Engineer: The target is a bacterial DUF1311 domain-containing protein: MRAVIFILSLLALPLSAKNHPTAECRWLYDRMAALKLAIKQGDALGTREELARWQVEFHNKQCHQYDY

The starting binder is a nanobody: QVQLVESGGGPVEAGGSLRLSCAASGRTSGLLTLAWFRQAPGKEREFLSVLRWSSGSTSIADSVKGRFTMSRDPAKITVYLQMNGLKPEDTAVYYCAALRLYRSSGGGGLRYGDDWGQGTQVTVSS

The two are predicted to dock like this:
Amino acid sequence: MRAVIFILSLLALPLSAKNHPTAECRWLYDRMAALKLAIKQGDALGTREELARWQVEFHNKQCHQYDY
Amino acid sequence: QVQLVESGGGPVEAGGSLRLSCAASGRTSGLLTLAWFRQAPGKEREFLSVLRWSSGSTSIADSVKGRFTMSRDPAKITVYLQMNGLKPEDTAVYYCAALRLYRSSGGGGLRYGDDWGQGTQVTVSS
Repeated sequence: MRAVIFILSLLALPLSAKNHPTAECRWLYDRMAALKLAIKQGDALGTREELARWQVEFHNKQCHQYDY
Repeated sequence: QVQLVESGGGPVEAGGSLRLSCAASGRTSGLLTLAWFRQAPGKEREFLSVLRWSSGSTSIADSVKGRFTMSRDPAKITVYLQMNGLKPEDTAVYYCAALRLYRSSGGGGLRYGDDWGQGTQVTVSS
């Protein structure tokens, strides 16, 4: 006579949010993306050195852990 | 090249508020972001906030979230940092930085521009 209601616990599956970057890591990512685009479009060699410097900072702040 | 001029700094008592301004002039085409930083004596430069110019959307560093907000006036190409509940630890030189992606005239390629202001001093007394 009564329906079984054991199903609701499965509806609480963790909705994994993406690991959102901090504001600083987002800022670093956007700067590197702009530099990569400028390099791809034929920018000067000094831009490659600047990109490398910001890649070091991105690593030091552990920004790779986030989803962009 | 973009010229950035910060203003609105000065002395303020703890618990007080200030609004900093950063006015951009010169070559502002291709403006992607404007950001606020600060540097206290003997400390590394600290990221505070960024505004994406195309949308006006902002992101604030966790250390100041809830006290500092960023906004813009697109007609003046100006961004603001509203600082509330100021503490002596907020004493620093505050800098604004602009990121641009623009086309160079001679080669037709995209170029990267990264310009910084001279800074404005904020001093919070207890």

Where does it sit?

Analyst: On a helical surface of the target that includes Trp27, Arg31, Leu35 and Glu50, and on the loop around its Asp43. The binder's framework residues Phe37 and Phe47 rest against target Trp27, while CDR3 reaches toward that loop. Numbering is sequential along each chain, with no antibody scheme. Every structure and binding effect here is computed, and none is measured.

Engineer: Each variant mutates the parent, the best binder so far. Tighter or looser binding after L101F, L110M and Y112F in CDR3?

Analyst: Looser, by prediction. In the parent, both leucines touch target Leu37, and Tyr112 hydrogen-bonds to target Arg31 and Glu50. The variant reshapes those greasy contacts and drops the hydroxyl, but has no reliable pose to show which matters.

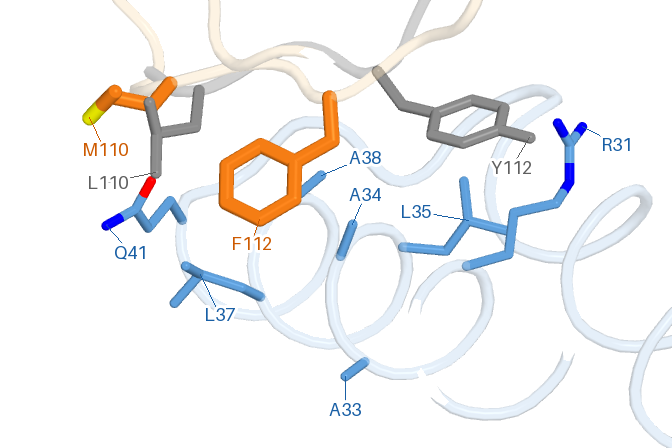
Y112F and L110M near target Arg31, Leu35 and Leu37, with old side chains gray, new ones orange and target residues blue. Only one of the repeated predictions is pictured each time, with dashes for its possible hydrogen bonds; only those that persist from model to model count as bonds in the text.

Engineer: What do R111P, Y112L and D114R do to binding?

Analyst: Decline, as modelled, with no dependable placement. Binder Arg111 lies against target Asp43, and binder Asp114 forms a salt bridge with target Arg31. Reversing that charge may cause repulsion, though proline's rigidity or the lost ring could also hurt.

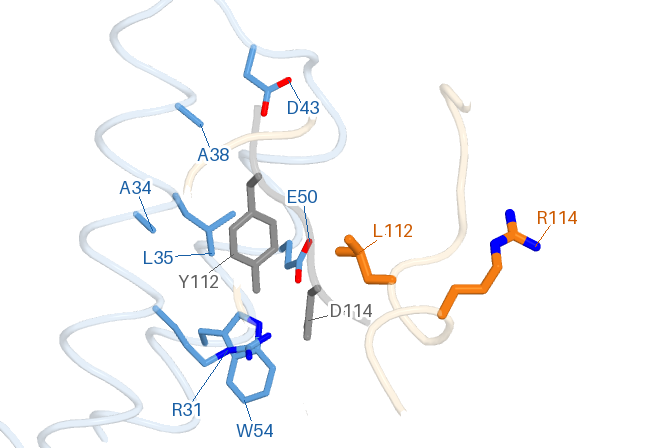
Y112L and D114R overlaid on the parent's pose, near target Arg31 and Glu50.

Engineer: Do A35Q in CDR1 and S59W in CDR2 undermine what the parent does well?

Analyst: Yes, predicted binding weakens. Binder Ala35 grazes target Trp27, and Ser59 meets target Ala23. Larger side chains may not fit there, but the pose is too uncertain to tell.

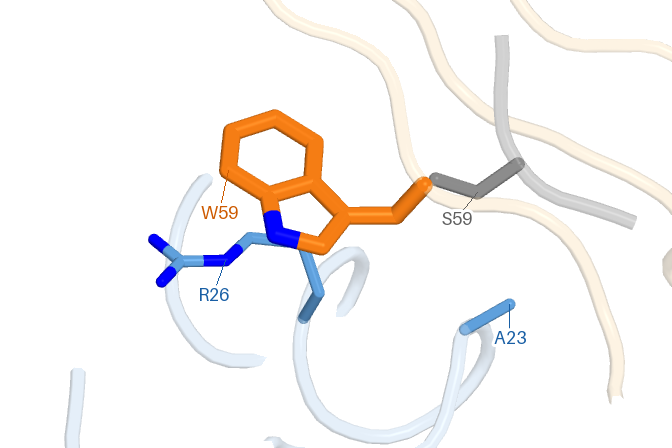
S59W beside target Ala23 and Arg26.

Engineer: What happens to binding with R52F, S59G and Y112K?

Analyst: It is expected to go down, and no clear pose emerges. Binder Arg52, in CDR2, gives up the charge that pairs with target Asp30, glycine leaves no side chain against target Ala23, and lysine puts positive charge near target Arg31. Any could contribute.

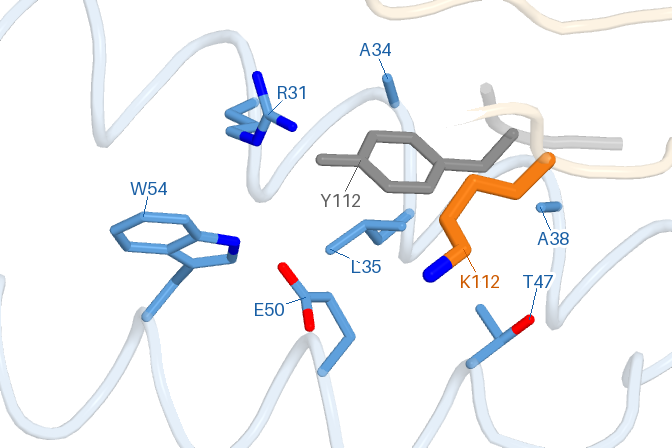
Y112K near target Arg31, Leu35 and Glu50.

Engineer: Should L99I and S104R, both in CDR3, be avoided?

Analyst: Not necessarily; they are predicted to be neutral. Isoleucine keeps leucine's contact with target Arg31 and adds target Trp27, which binder Thr33 and Ala35 also press against. Binder Tyr112 loses its hydrogen bond to target Glu50, perhaps offsetting that. Position 104 makes no lasting contact either way. The parent stays.

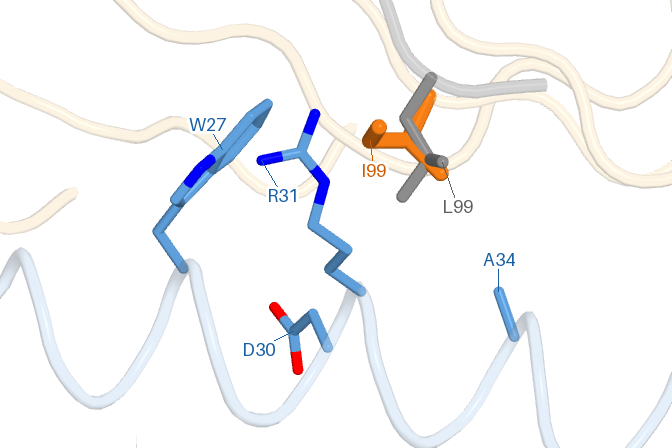
L99I beside target Trp27 and Arg31.

Engineer: Do V50Q, L110F and R111K improve complementarity?

Analyst: No, modelled binding worsens, without a trustworthy pose. Glutamine puts a polar group where the binder's Val50, in CDR2, covers target Trp27. The other mutations alter side chains lying against target Leu37, Gln41 and Asp43, so the cause is unresolved.

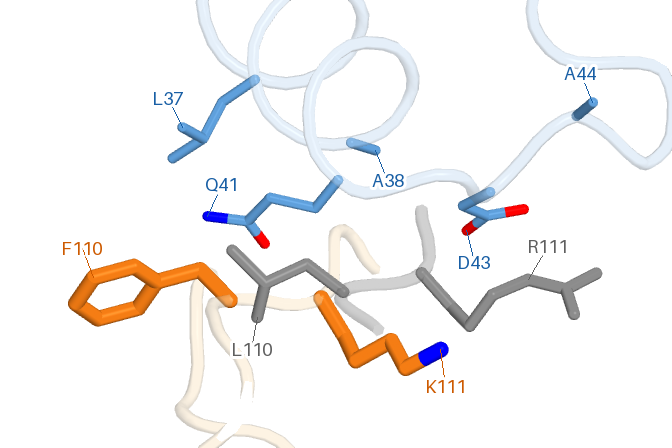
L110F and R111K near target Leu37, Gln41 and Asp43.

Engineer: Is binding tighter or looser with S59W and Y112D?

Analyst: Looser, the prediction says, and the placement is doubtful. Tryptophan again adds bulk by target Ala23. Aspartate removes the ring against target Leu35 and may be repelled by target Glu50.

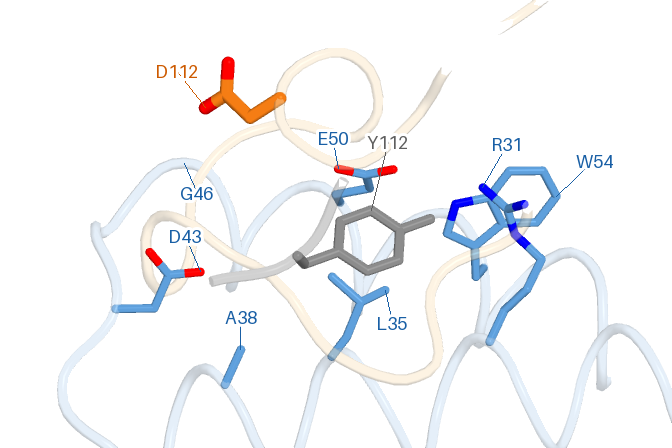
Y112D overlaid on the parent's pose, near target Arg31, Leu35 and Glu50.

Engineer: A verdict on the effect of L99G, G109N and R111G?

Analyst: Decline, computationally. The new glycines remove side chains touching target Arg31 and Asp43 and may make CDR3 floppier. Binder Gly109 only brushes target Gln41, and with no firm pose, asparagine's role is unknown.

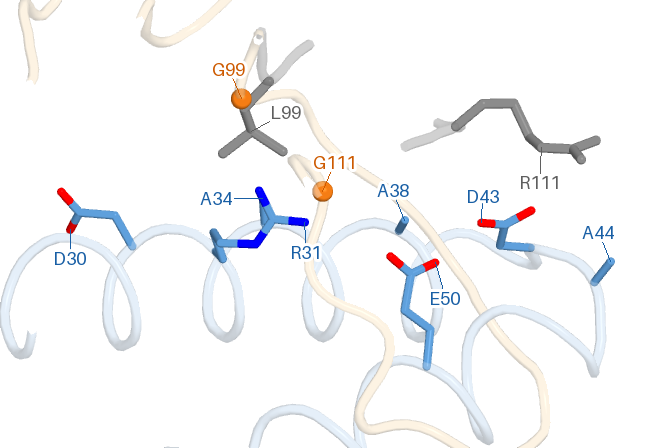
L99G and R111G overlaid on the parent's pose, near target Arg31 and Asp43.

Engineer: Do R52V and L101E undercut the parent?

Analyst: Yes, expected binding falls, and the pose is unreliable. Valine cannot keep the salt bridge to target Asp30, and glutamate brings charge to a nonpolar contact with target Leu37. Either could be costly.

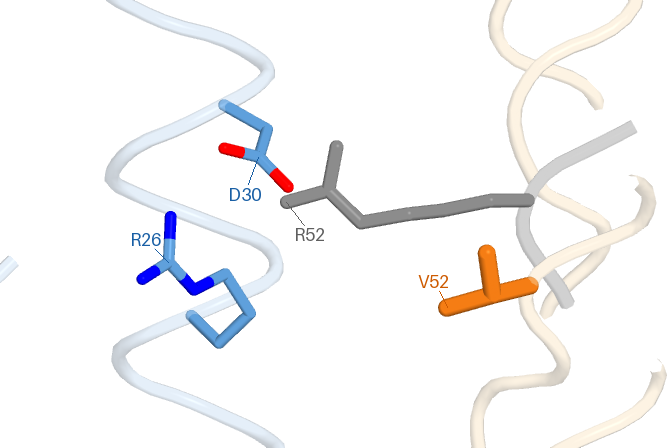
R52V near target Arg26 and Asp30.

Engineer: How does binding respond to L99D and G109T?

Analyst: It is predicted to go up sharply, making this the new parent. Threonine settles against target Gly42 and Asp43, and binder Tyr112 gains a backbone hydrogen bond to that Asp43. Aspartate makes less contact with target Arg31 than leucine, though its charge suits it. Binder Leu101 leaves target Leu37, and Tyr112 loses its hydrogen bond to target Glu50. A better hold on the target's loop may explain the gain, but neither mutation is isolated.

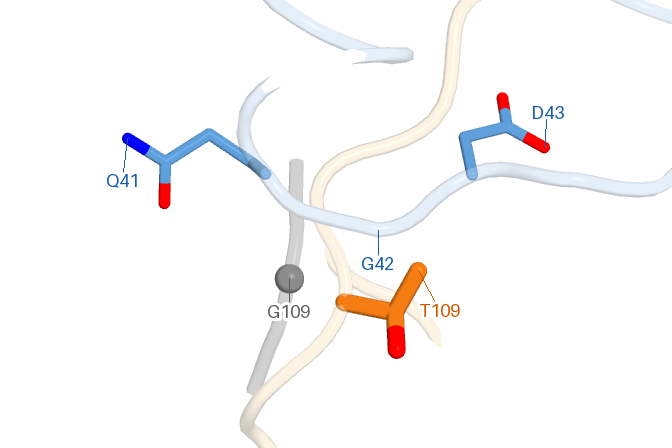
G109T beside target Gln41, Gly42 and Asp43.

Engineer: Are T109V, L110W and Y112R mutations to avoid?

Analyst: Together, yes; computed binding drops steeply, with no convincing pose. Valine removes a hydroxyl by the target's loop, tryptophan may crowd target Leu37 and Gln41, and arginine replaces a ring against target Arg31 with a like charge.

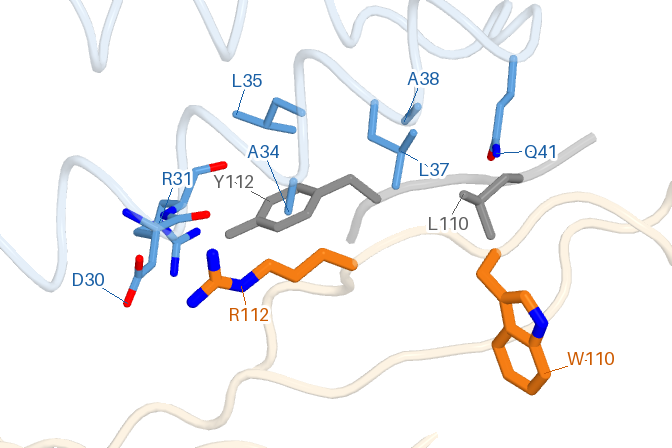
Y112R and L110W near target Arg31, Leu37 and Gln41.

Engineer: Is the fit better with L32R, Y112F and D114N?

Analyst: Yes, predicted binding improves, and all three carry forward. In CDR1, Arg32 rests on target Ala34, which leucine only skims. Phe112 loses tyrosine's hydrogen bond to target Arg31 and its contact with target Glu50, but keeps the other packing and the backbone bond. Asn114 hydrogen-bonds to target Arg31, while binder Asp99 takes over the salt bridge. Removing a negative charge near target Glu50 may help, though the credit cannot be divided.

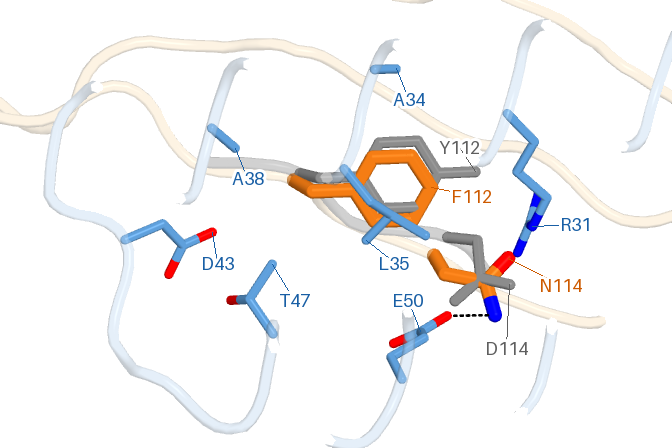
Y112F and D114N near target Arg31, Leu35 and Glu50.

Engineer: Tighter or looser after S55G in CDR2 and G108K in CDR3?

Analyst: Neither, really, in the model. Neither original residue engages the target steadily. Gly55 doesn't either, and Lys108 just grazes target Gln41, so the parent stands.

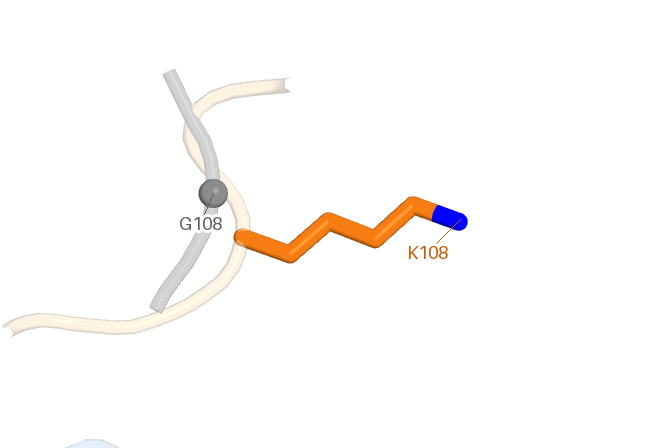
G108K, with no target residue close enough to be drawn.

Engineer: Sum up D99T, L101F and L110Y.

Analyst: Decline, and a large one by prediction. Threonine forfeits the salt bridge to target Arg31. The rings may be too bulky where the leucines meet target Ala34, Leu37 and Ala38, but no credible pose confirms it.

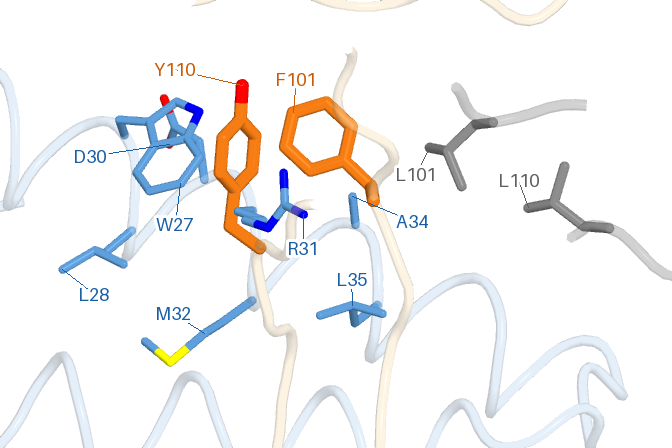
L110Y and L101F overlaid on the parent's pose, near target Arg31, Ala34 and Leu35.

Engineer: Do G108K and G113E undermine the parent's strengths?

Analyst: No, predicted binding keeps pace, and neither is adopted. Both glycines lack steady contact; lysine again brushes target Gln41, and glutamate finds no partner. Binder Leu110 gains a backbone hydrogen bond with that Gln41 and Asn114 packs against target Arg31, while binder Leu101 leaves target Ala34.

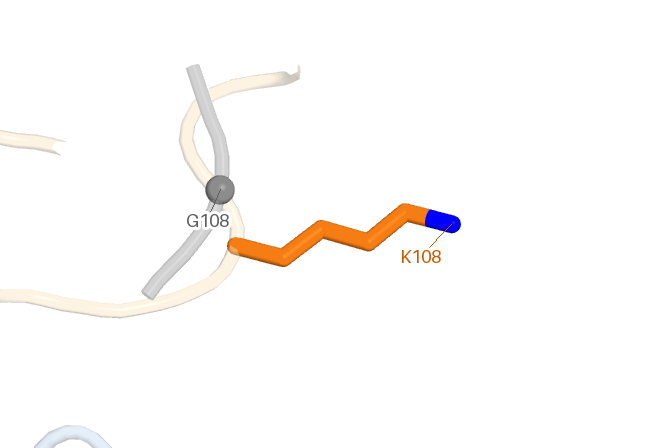
G108K, with no target residue within drawing range.

Engineer: What happens to binding with R111G and F112L?

Analyst: It is expected to fall a long way, and the pose becomes uncertain. In this parent, Arg111 forms a salt bridge with target Asp43 and touches target Leu45, neither of which a glycine side chain can do. Leucine may also cover target Arg31, Ala34 and Leu35 less well than a flat ring.

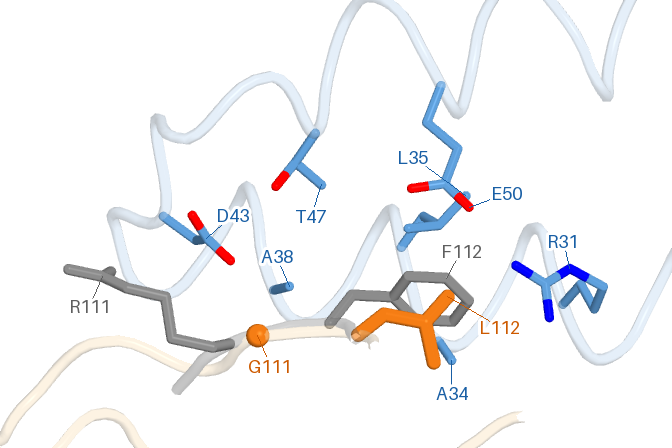
F112L and R111G near target Arg31, Leu35 and Asp43.

Engineer: Should R32L and R111L be avoided?

Analyst: As a pair, yes; modelled binding drops heavily. Leu32 goes back to skimming target Ala34. Leu111 loses target Asp43 and Leu45, only brushing target Ala38. Binder Phe112 and Asn114 also lose their hydrogen bonds, suggesting that one or both arginines help seat CDR3.

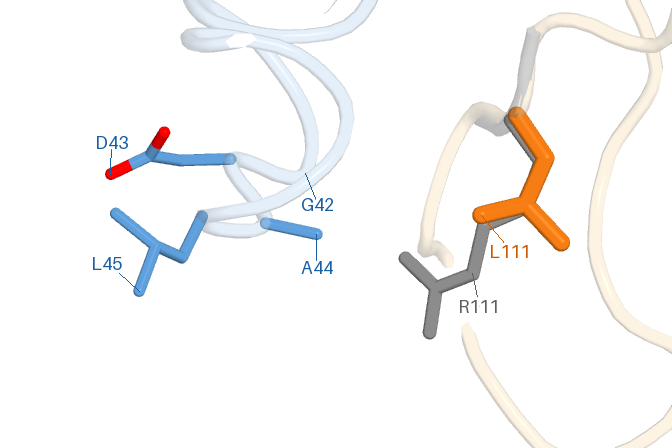
R111L near target Asp43 and Leu45.

Engineer: Do D99K and N114T improve complementarity?

Analyst: No, computed binding gets much worse, with no settled pose. Both parent residues hold target Arg31. Lysine would repel it, and threonine may be too short to keep asparagine's hydrogen bond.

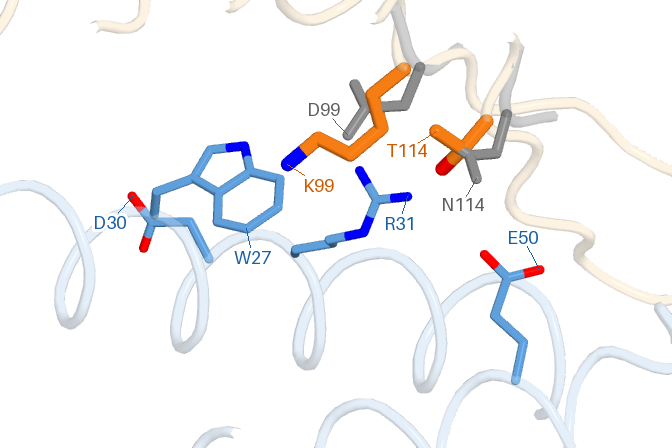
D99K and N114T overlaid on the parent's pose, near target Arg31 and Glu50.

Engineer: And D99N with R103Y: tighter or looser?

Analyst: Much looser, as predicted, and the placement is unreliable. Asparagine keeps aspartate's shape but lacks the charge for target Arg31. Tyrosine replaces the CDR3 arginine that hydrogen-bonds to target Gln41, so either loss could be responsible.

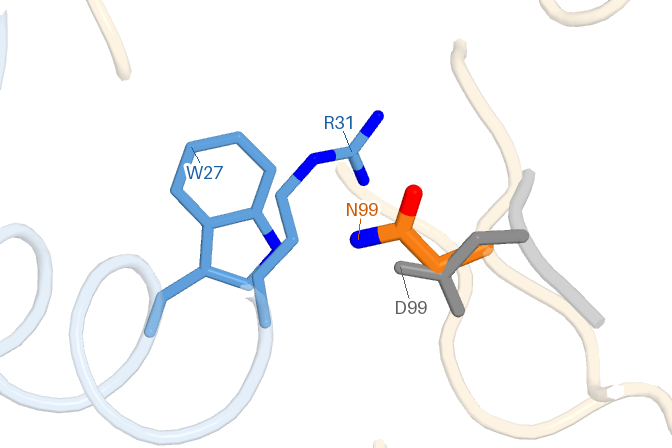
D99N overlaid on the parent's pose, near target Trp27 and Arg31.

Engineer: Which design comes out best overall?

Analyst: The one carrying L32R, L99D, G109T, Y112F and D114N. It is predicted to bind far better than the start, with a confidently modelled interface. Its sequence is: QVQLVESGGGPVEAGGSLRLSCAASGRTSGLRTLAWFRQAPGKEREFLSVLRWSSGSTSIADSVKGRFTMSRDPAKITVYLQMNGLKPEDTAVYYCAADRLYRSSGGGTLRFGNDWGQGTQVTVSS

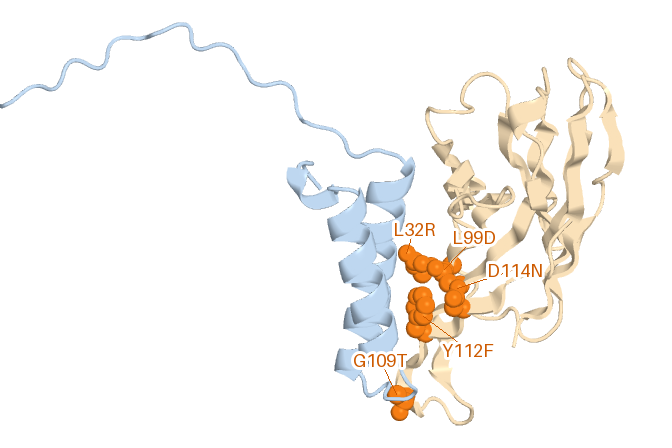
The final complex, with the target pale blue, the binder pale orange and the side chains that differ from the start as orange spheres.

Engineer: So what does this target want from a binder?

Analyst: The predictions favor nonpolar cover for target Trp27, from binder Phe37, Phe47 and Val50, with CDR3 holding both target Arg31 and the Asp43 loop. For that arginine, they favor an acid at binder position 99 and a neutral hydrogen-bonding partner at 114. For the loop, they favor threonine at 109 and arginine at 111.

In between, the best design has an aromatic ring at 112 against target Arg31, Ala34 and Leu35, and leucine at 110 against target Leu37, Ala38 and Gln41. Binder Arg32 and Leu101 cover target Ala34, and binder Arg103 bonds to target Gln41.

The predictions argue against positive charge facing target Arg31, losing the ring at 112 or the arginine at 111, and bulky aromatics at 59, 101 or 110. Every variant combines mutations, so each of these single-position preferences is an inference.